Design of an antibody Fv against diphthamide biosynthesis protein 3

The target is diphthamide biosynthesis protein 3 from Viridiplantae.

Target sequence: MSYDEVEIEDMEWSEELQAFTYPCPCGDLFQITKEELCLGEEIARCPSCSLFITVVYNPEDFAADPTPDPNSRKKPSPVAVA

Starting binder, with heavy chain (HC) and light chain (LC) each numbered sequentially: VH: QVQLQESGPGLVKPSETLSLTCTVSGGSISSSDDSWGWIRQPPGKGLEWIGSIDHLDIAFYNPSLKSRVTISVDTSKNQFSLKMNSMTAADTAVYYCARLRERIIEGGEYRRVAGFDYWGQGTLVTVSS VL: QSALTQPPSVSGAPGQRVAISCTGSSAKVGAGFPVHWYQQLPRTAPKLLIYGNDYRASGVPDRFSGSQSGTSASLVITGLQPEDEADYFCQSFDVEEIMEVFGTGTKVTVL

Here is the predicted structure of the unmutated complex.
Amino acid sequence: MSYDEVEIEDMEWSEELQAFTYPCPCGDLFQITKEELCLGEEIARCPSCSLFITVVYNPEDFAADPTPDPNSRKKPSPVAVA
Amino acid sequence: QVQLQESGPGLVKPSETLSLTCTVSGGSISSSDDSWGWIRQPPGKGLEWIGSIDHLDIAFYNPSLKSRVTISVDTSKNQFSLKMNSMTAADTAVYYCARLRERIIEGGEYRRVAGFDYWGQGTLVTVSS
Amino acid sequence: QSALTQPPSVSGAPGQRVAISCTGSSAKVGAGFPVHWYQQLPRTAPKLLIYGNDYRASGVPDRFSGSQSGTSASLVITGLQPEDEADYFCQSFDVEEIMEVFGTGTKVTVL
Repeated sequence: MSYDEVEIEDMEWSEELQAFTYPCPCGDLFQITKEELCLGEEIARCPSCSLFITVVYNPEDFAADPTPDPNSRKKPSPVAVA
Repeated sequence: QVQLQESGPGLVKPSETLSLTCTVSGGSISSSDDSWGWIRQPPGKGLEWIGSIDHLDIAFYNPSLKSRVTISVDTSKNQFSLKMNSMTAADTAVYYCARLRERIIEGGEYRRVAGFDYWGQGTLVTVSS
Repeated sequence: QSALTQPPSVSGAPGQRVAISCTGSSAKVGAGFPVHWYQQLPRTAPKLLIYGNDYRASGVPDRFSGSQSGTSASLVITGLQPEDEADYFCQSFDVEEIMEVFGTGTKVTVL
């Protein structure tokens, strides 16, 4: 389904786009915004074609305001979102 | 303005490896907005994309050529290169390097459209014994 | 199929309108992928003419226009001039083969 799975550490941050980017074979960039990552999104889409990649990252690195419910699930040590 | 120039041998023997270099001036190959491509054109025929590479050394190849093609980038020289193994007479063509524009921003609206907006002048490579 | 289909040639008198079609499978045209157009004058490199289906590259006269609908794209030249005599290629991205593809080329002749 996805074209590739990419670790977020292999993506490049774009200040202009406010997004992590990765090259698309069509010549554009797969993009996923910091806001999307904060909402738990895992898909970076190409704006010029229908290809997409799965972004592999720790969701807790981007949790904007985590309020863990100890009754619903167990979390490893959460990473504060700056 | 961005200028591209191909360099390399114009004559290659059958079964040997073609090695071409494209030198970019008036711009940087380190830009994340662009990738850099090789396209060839046999005499009197159409254009065929060989492959492209970005500033992160991530390359994409025409599947029909992939087994014998390598594209690489040297950011310190602002160059990218093509190697094509096992050359035959069918590989005789003009070889172009070109910039694939990944993003164009116009009037506050982002355009994600890519096209080959700057081309080298081309170099004829003849495969002959 | 690794090429987009174009008519081999079209012709027109000066001042007339010519149109060049570019067709392919739904994986090449009509899946939302932009079509680009290039002009190649004799013994020169191709030059970007139209990008993103319908945007003119810098310095391209407004008598050149592009469009895309369904599985077809079109380049239209109005007010045809002798210097428009050239080969024209469309180009898009094939999402099934994951490659850039060019059209077969159209020679425009000014009569």

All structures here are computed, and every outcome is a prediction from the modelled interface rather than a measurement.

Round 1. Carrying HC Leu100Gln and LC Phe33Trp, the binder is predicted to bind far worse than the incumbent, which is the starting design. HC Leu100 in CDR-H3 rests on target Gly27, and LC Phe33 in CDR-L1 on target Cys49. The variant cannot be placed reliably, so its contacts are unknown. A polar amide at a nonpolar contact could be the cause, as could the bulkier ring. Neither swap is kept.

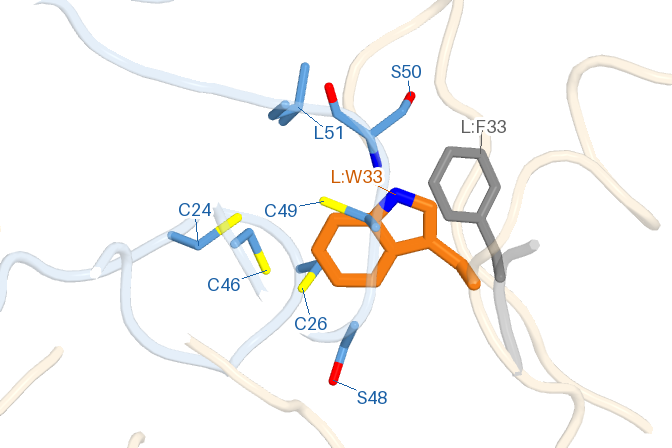
LC Phe33Trp is overlaid on the earlier pose near target Cys26, Ser48 and Cys49, with the old side chain gray, the new one orange and target residues blue. Here and below, any dashes link polar atoms that lie close in one sampled model; the text follows the consensus of the predictions, so the two can differ.

Round 2. The sequence containing LC Phe93Leu is predicted to bind more loosely than the incumbent, and is dropped. The original ring in CDR-L3 lies against target Pro25, Cys26, Cys49 and Leu51. The position of the leucine is uncertain, but since it is also hydrophobic, the loss suggests that this patch needs the ring's size or flat shape.

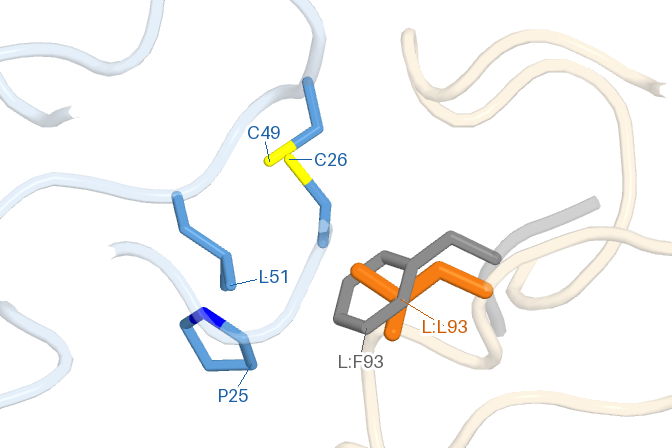
LC Phe93Leu is shown with target Pro25, Cys26, Cys49 and Leu51.

Round 3. If LC Phe33Val is tested, it should come out about level with the incumbent. Where phenylalanine meets target Cys49, valine only grazes target Ser48. The ring at this position therefore seems dispensable, though removing it brings no clear gain, and the incumbent stays.

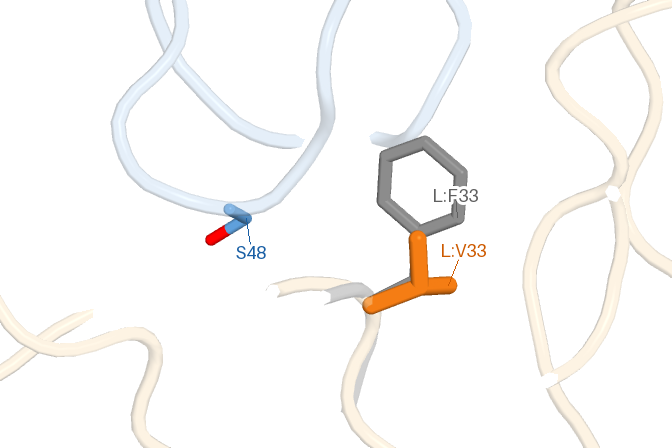
LC Phe33Val appears beside target Ser48, with the old binder overlaid on the new pose.

Round 4. Against the incumbent, LC Phe33Tyr with LC Ile98Trp loses heavily on predicted binding. LC Phe33 touches target Cys49, while LC Ile98 in CDR-L3 sits against target Tyr3 and Pro25. Both swaps add bulk, so crowding is plausible, but the variant has no dependable pose to show it or to single out either swap. The pair is discarded.

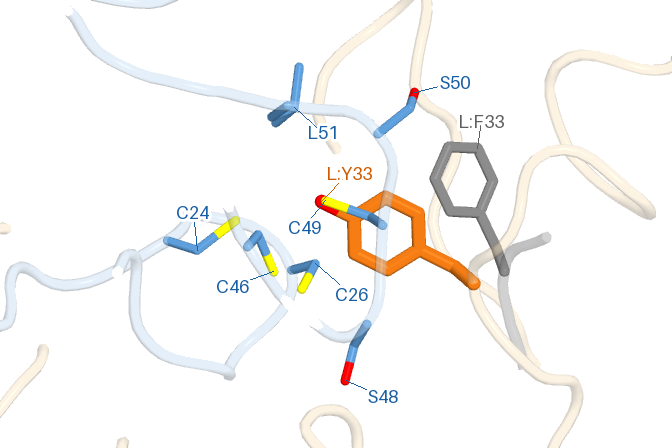
LC Phe33Tyr is overlaid on the earlier pose near target Cys26, Ser48 and Cys49.

Round 5. Carrying HC Asp54Ile and LC Glu100Gly, the binder is essentially unchanged in predicted binding, and the incumbent stands. In CDR-H2, isoleucine keeps the aspartate's contact with target Pro23. In CDR-L3, glycine gives up the glutamate's contact with target Cys26. Elsewhere, HC Glu102 loses its packing against target Gly27 and Asp28. The swaps may each be neutral, or their effects may cancel.

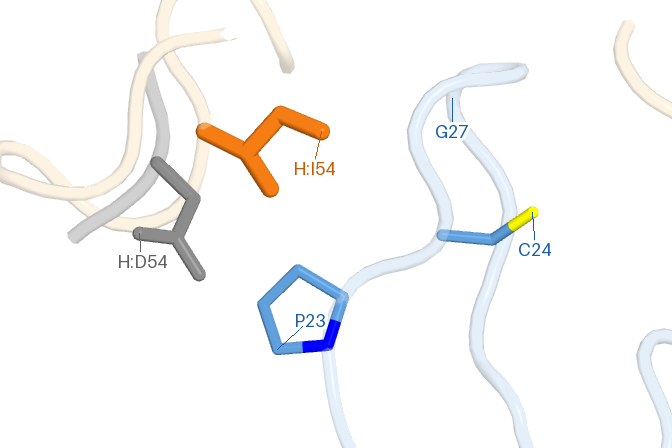
HC Asp54Ile is shown with target Pro23, Cys24 and Gly27.

Round 6. The sequence containing HC Arg112Ser is expected to bind much more loosely than the incumbent. The arginine reaches from CDR-H3 to target Asp28, Pro47 and Ser48, and no trustworthy placement emerges for the variant. Serine is probably too short to span that surface, and it offers no positive charge to the target's aspartate. Arginine is retained.

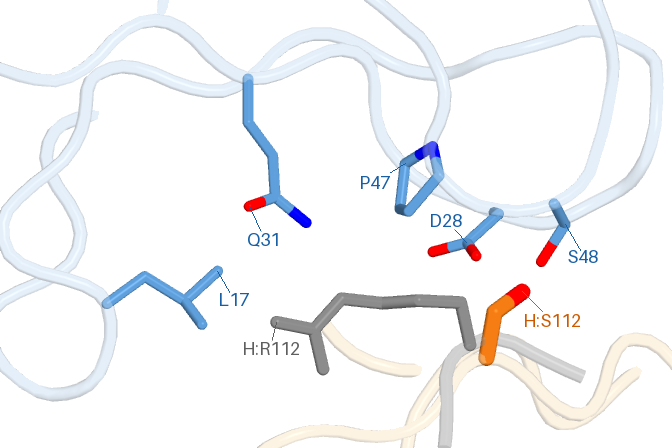
HC Arg112Ser is overlaid on the earlier pose beside target Asp28, Pro47 and Ser48.

Round 7. If LC Phe93Ala is tested, it should come out far behind the incumbent. The new contacts are unresolved, but a methyl group can hardly replace a ring that covers target Pro25, Cys26, Cys49 and Leu51. The loss exceeds that for leucine, consistent with a cost that grows as nonpolar surface is removed. Phenylalanine stays.

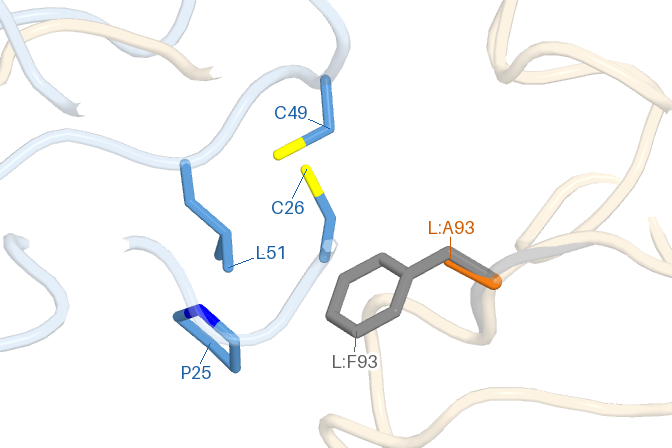
LC Phe93Ala is overlaid on the earlier pose among target Pro25, Cys26, Cys49 and Leu51.

Round 8. Against the incumbent, HC Phe60Ile is predicted to lose on binding by a wide margin. This CDR-H2 phenylalanine covers target Tyr3, Pro23, Cys24 and Pro25, whereas the isoleucine variant has no settled pose. Aromatic faces pair well with proline rings, and a smaller, branched side chain presumably cannot reproduce that fit. The swap is dropped.

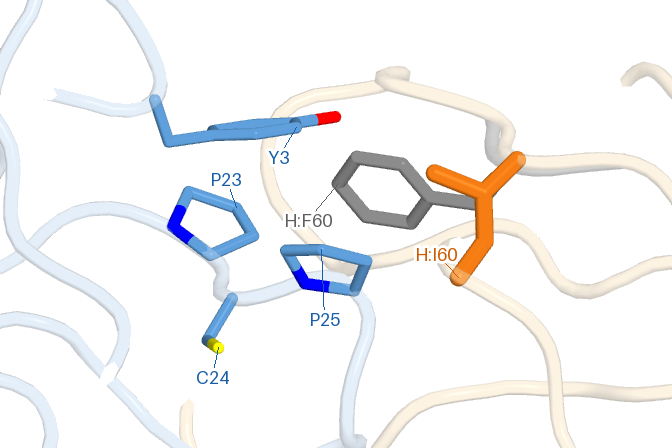
HC Phe60Ile is overlaid on the earlier pose beside target Tyr3, Pro23, Cys24 and Pro25.

Round 9. Carrying LC Phe33Tyr and LC Phe93His, the binder is severely impaired in predicted binding relative to the incumbent. Both original rings touch target Cys49, and LC Phe93 also meets target Pro25, Cys26 and Leu51. The more polar replacements cannot be located with confidence. Earlier losses at LC position 93 make histidine a suspect, but the tyrosine has not been tried alone and may contribute. Neither is kept.

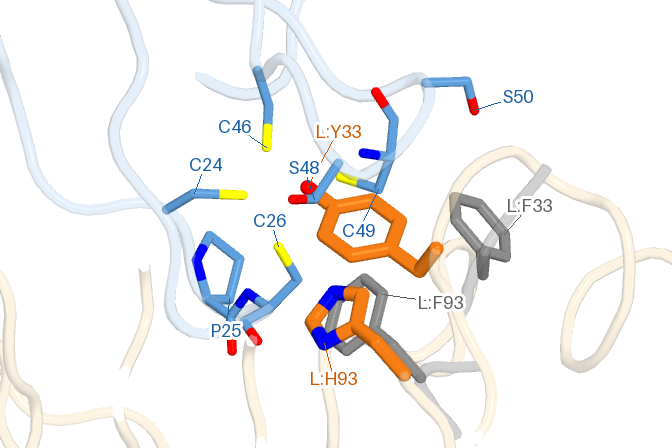
LC Phe33Tyr and LC Phe93His are overlaid on the earlier pose near target Pro25, Cys26 and Cys49.

Round 10. The sequence containing HC Ile58Leu and HC Arg112Leu is predicted to bind far more loosely than the incumbent, and is set aside. HC Ile58 in CDR-H2 lies against target Tyr22 and Pro23, and HC Arg112 against target Asp28, Pro47 and Ser48. Where the leucines sit is unclear. In light of round 6, losing the arginine could be enough, which leaves the effect of HC Ile58Leu open.

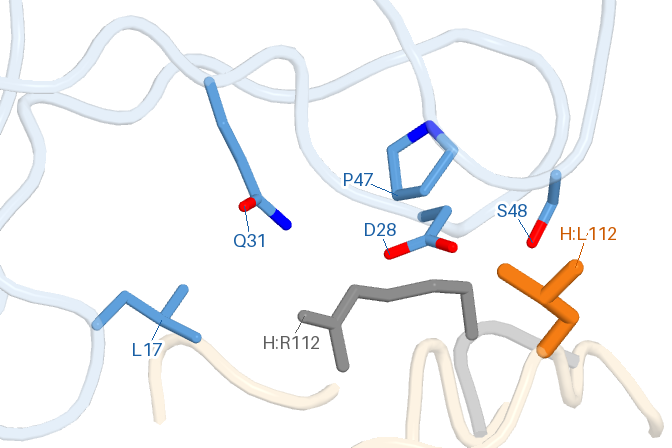
HC Arg112Leu is overlaid on the earlier pose beside target Asp28, Pro47 and Ser48.

Round 11. If LC Glu100Gln is tested, it should come out ahead of the incumbent. Glutamate simply rests against target Cys26, whereas glutamine hydrogen-bonds to the backbone of target Pro25 and Cys26. The side chains have similar reach, but the amide can donate hydrogen bonds to backbone carbonyls and the charged carboxylate cannot. That difference, perhaps helped by removing a charge from the interface, likely explains the gain. This variant becomes the incumbent.

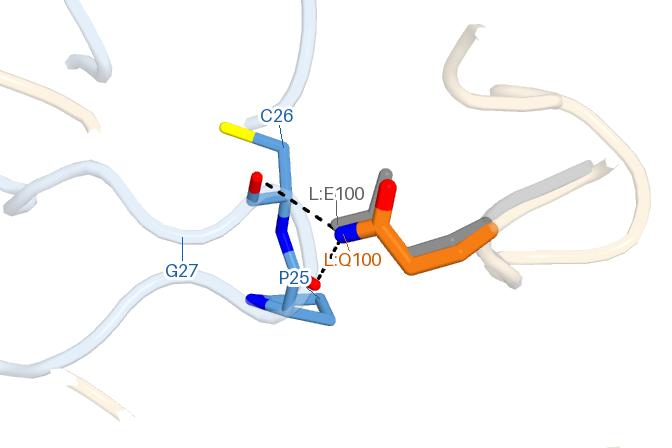
LC Glu100Gln is shown with target Pro25, Cys26 and Gly27.

Round 12. Against the new incumbent, LC Phe93Tyr loses on predicted binding. The swap adds only a hydroxyl to the ring that meets target Pro25, Cys26, Cys49 and Leu51. The resulting pose is too uncertain to read, but the site may lack room or a partner for a polar group. Aromatic character alone appears insufficient, and phenylalanine remains.

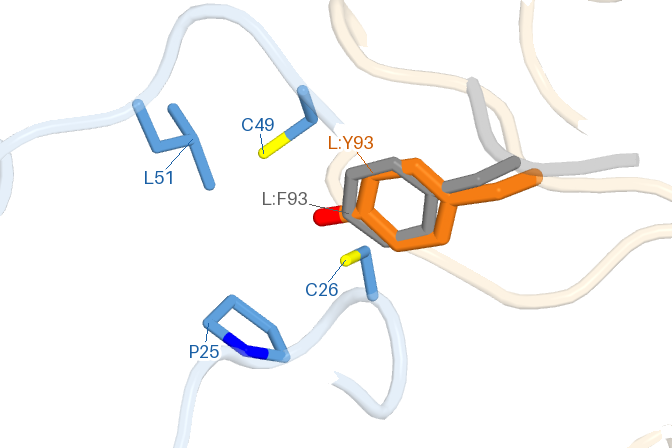
LC Phe93Tyr is shown with target Pro25, Cys26, Cys49 and Leu51.

Round 13. Carrying HC Phe60Leu, the binder is computed to bind far more weakly than the incumbent. The ring's packing against target Tyr3 and Pro23 through Pro25 gives way to an arrangement that cannot be modelled reliably. Leucine and isoleucine branch differently yet both lose heavily, which points to the missing ring as the cause. The swap is discarded.

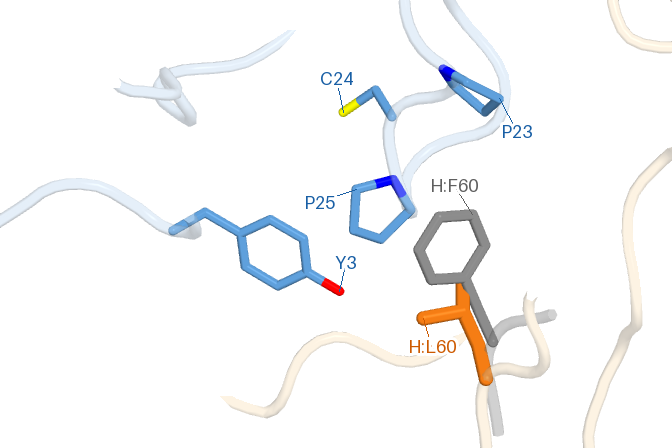
HC Phe60Leu is shown with target Tyr3, Pro23, Cys24 and Pro25.

Round 14. The sequence containing HC Phe60Trp and LC Ile98Arg is expected to bind more loosely than the incumbent. The original residues both touch target Tyr3 and Pro25, and HC Phe60 extends to target Pro23 and Cys24. The new contacts are undetermined. A larger ring or a new charge could disturb this mostly nonpolar junction, and the two effects cannot be separated. The incumbent stays.

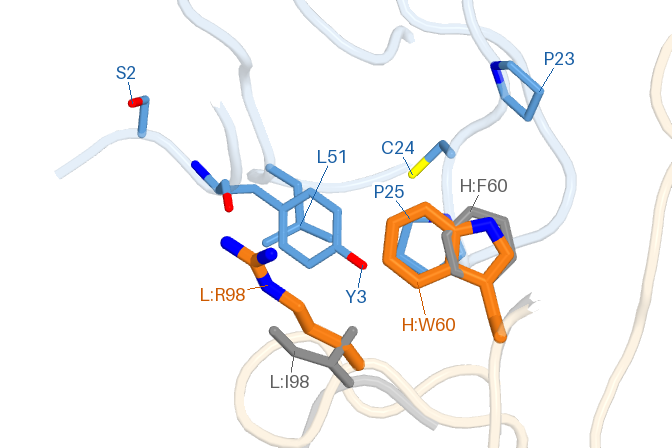
HC Phe60Trp and LC Ile98Arg are overlaid on the earlier pose near target Tyr3, Pro23, Pro25 and Leu51.

Round 15. If LC Phe33Pro and LC Val95Glu are tested together, they should come out ahead of the incumbent. In the incumbent's model, LC Phe33 now lies against target Cys26 and Ser48, with a backbone-to-backbone hydrogen bond to the latter. Proline trades these for contact with target Cys49. LC Val95 in CDR-L3 only brushes target Ser50 and Leu51, whereas glutamate settles against target Cys49 and Ser50 and hydrogen-bonds to that serine's backbone and side chain. These bonds are a plausible source of the gain, although neither swap is isolated. Both are carried forward.

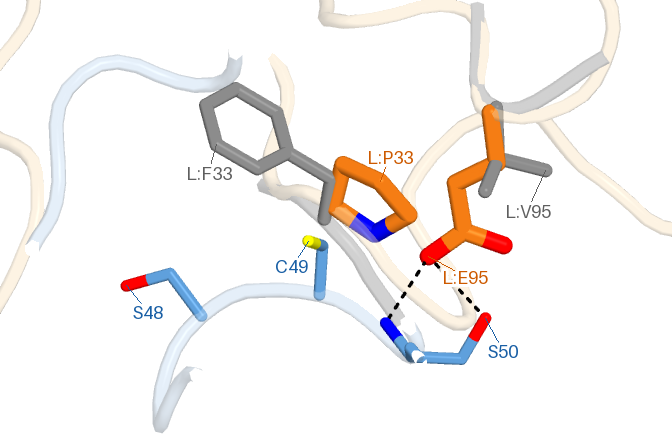
LC Val95Glu and LC Phe33Pro appear with target Ser48, Cys49 and Ser50, with the old binder overlaid on the new pose.

Round 16. Against the incumbent, HC Asp54Ser with HC Ile105Glu is predicted to win on binding. Serine touches target Pro23 as aspartate does, and HC position 105 in CDR-H3 has no lasting target contact before or after, so the direct contacts do not explain the result. Elsewhere, HC Asp33 is no longer close to the like-charged target Glu16, and HC Val113 loses contact with target Asp28. Reduced repulsion may contribute, but neither swap can be credited alone. Both are kept.

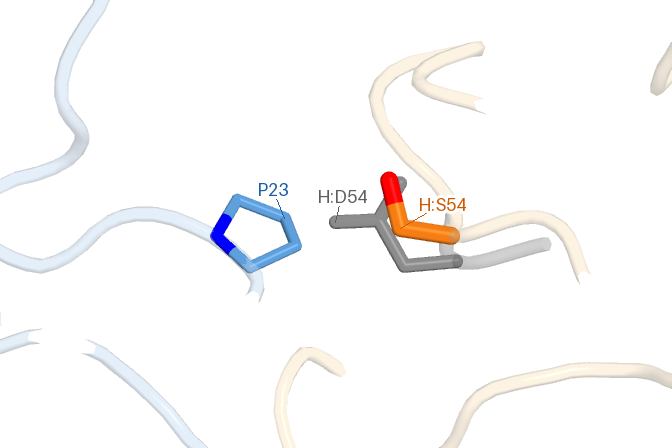
HC Asp54Ser is shown beside target Pro23.

The best design overall is the round 16 variant, which carries HC Asp54Ser, HC Ile105Glu, LC Phe33Pro, LC Val95Glu and LC Glu100Gln. It is predicted to bind far better than the starting design, with moderate confidence in the modelled interface.

Final binder: VH: QVQLQESGPGLVKPSETLSLTCTVSGGSISSSDDSWGWIRQPPGKGLEWIGSISHLDIAFYNPSLKSRVTISVDTSKNQFSLKMNSMTAADTAVYYCARLRERIEEGGEYRRVAGFDYWGQGTLVTVSS VL: QSALTQPPSVSGAPGQRVAISCTGSSAKVGAGPPVHWYQQLPRTAPKLLIYGNDYRASGVPDRFSGSQSGTSASLVITGLQPEDEADYFCQSFDEEEIMQVFGTGTKVTVL

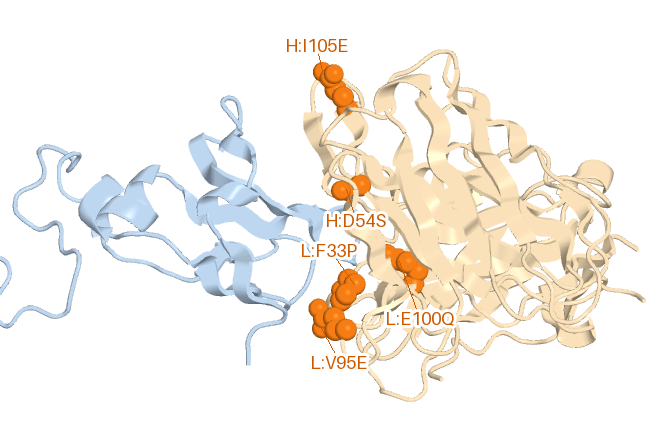
The whole final complex shows the target in pale blue, the binder in pale orange and the side chains that differ from the start as orange spheres.

The predictions favor a binder that covers the target's Pro23 to Cys26 stretch, and the neighboring Tyr3, Cys49 and Leu51, with phenylalanines at HC 60 and LC 93. They also favor arginine at HC 112, which forms a salt bridge with target Asp28 in the final model. HC Ile58, HC Leu100 and LC Ile98 supply the surrounding nonpolar packing, though the evidence for keeping them comes only from paired swaps. HC His55 hydrogen-bonds to target Glu12 and HC Arg103 forms a salt bridge with target Glu16, but neither is varied here.

Around that core, the predictions favor polar side chains with a partner in reach: glutamine at LC 100 for the backbone of target Pro25 and Cys26, and glutamate at LC 95 for target Ser50, the latter together with proline at LC 33. Serine at HC 54 and glutamate at HC 105 are favored as a pair. The predictions argue against shrinking LC Phe93 or making it more polar, replacing HC Phe60 with an aliphatic residue, and giving up HC Arg112. More tentatively, they also disfavor added bulk at LC 33, LC 98 or HC 60.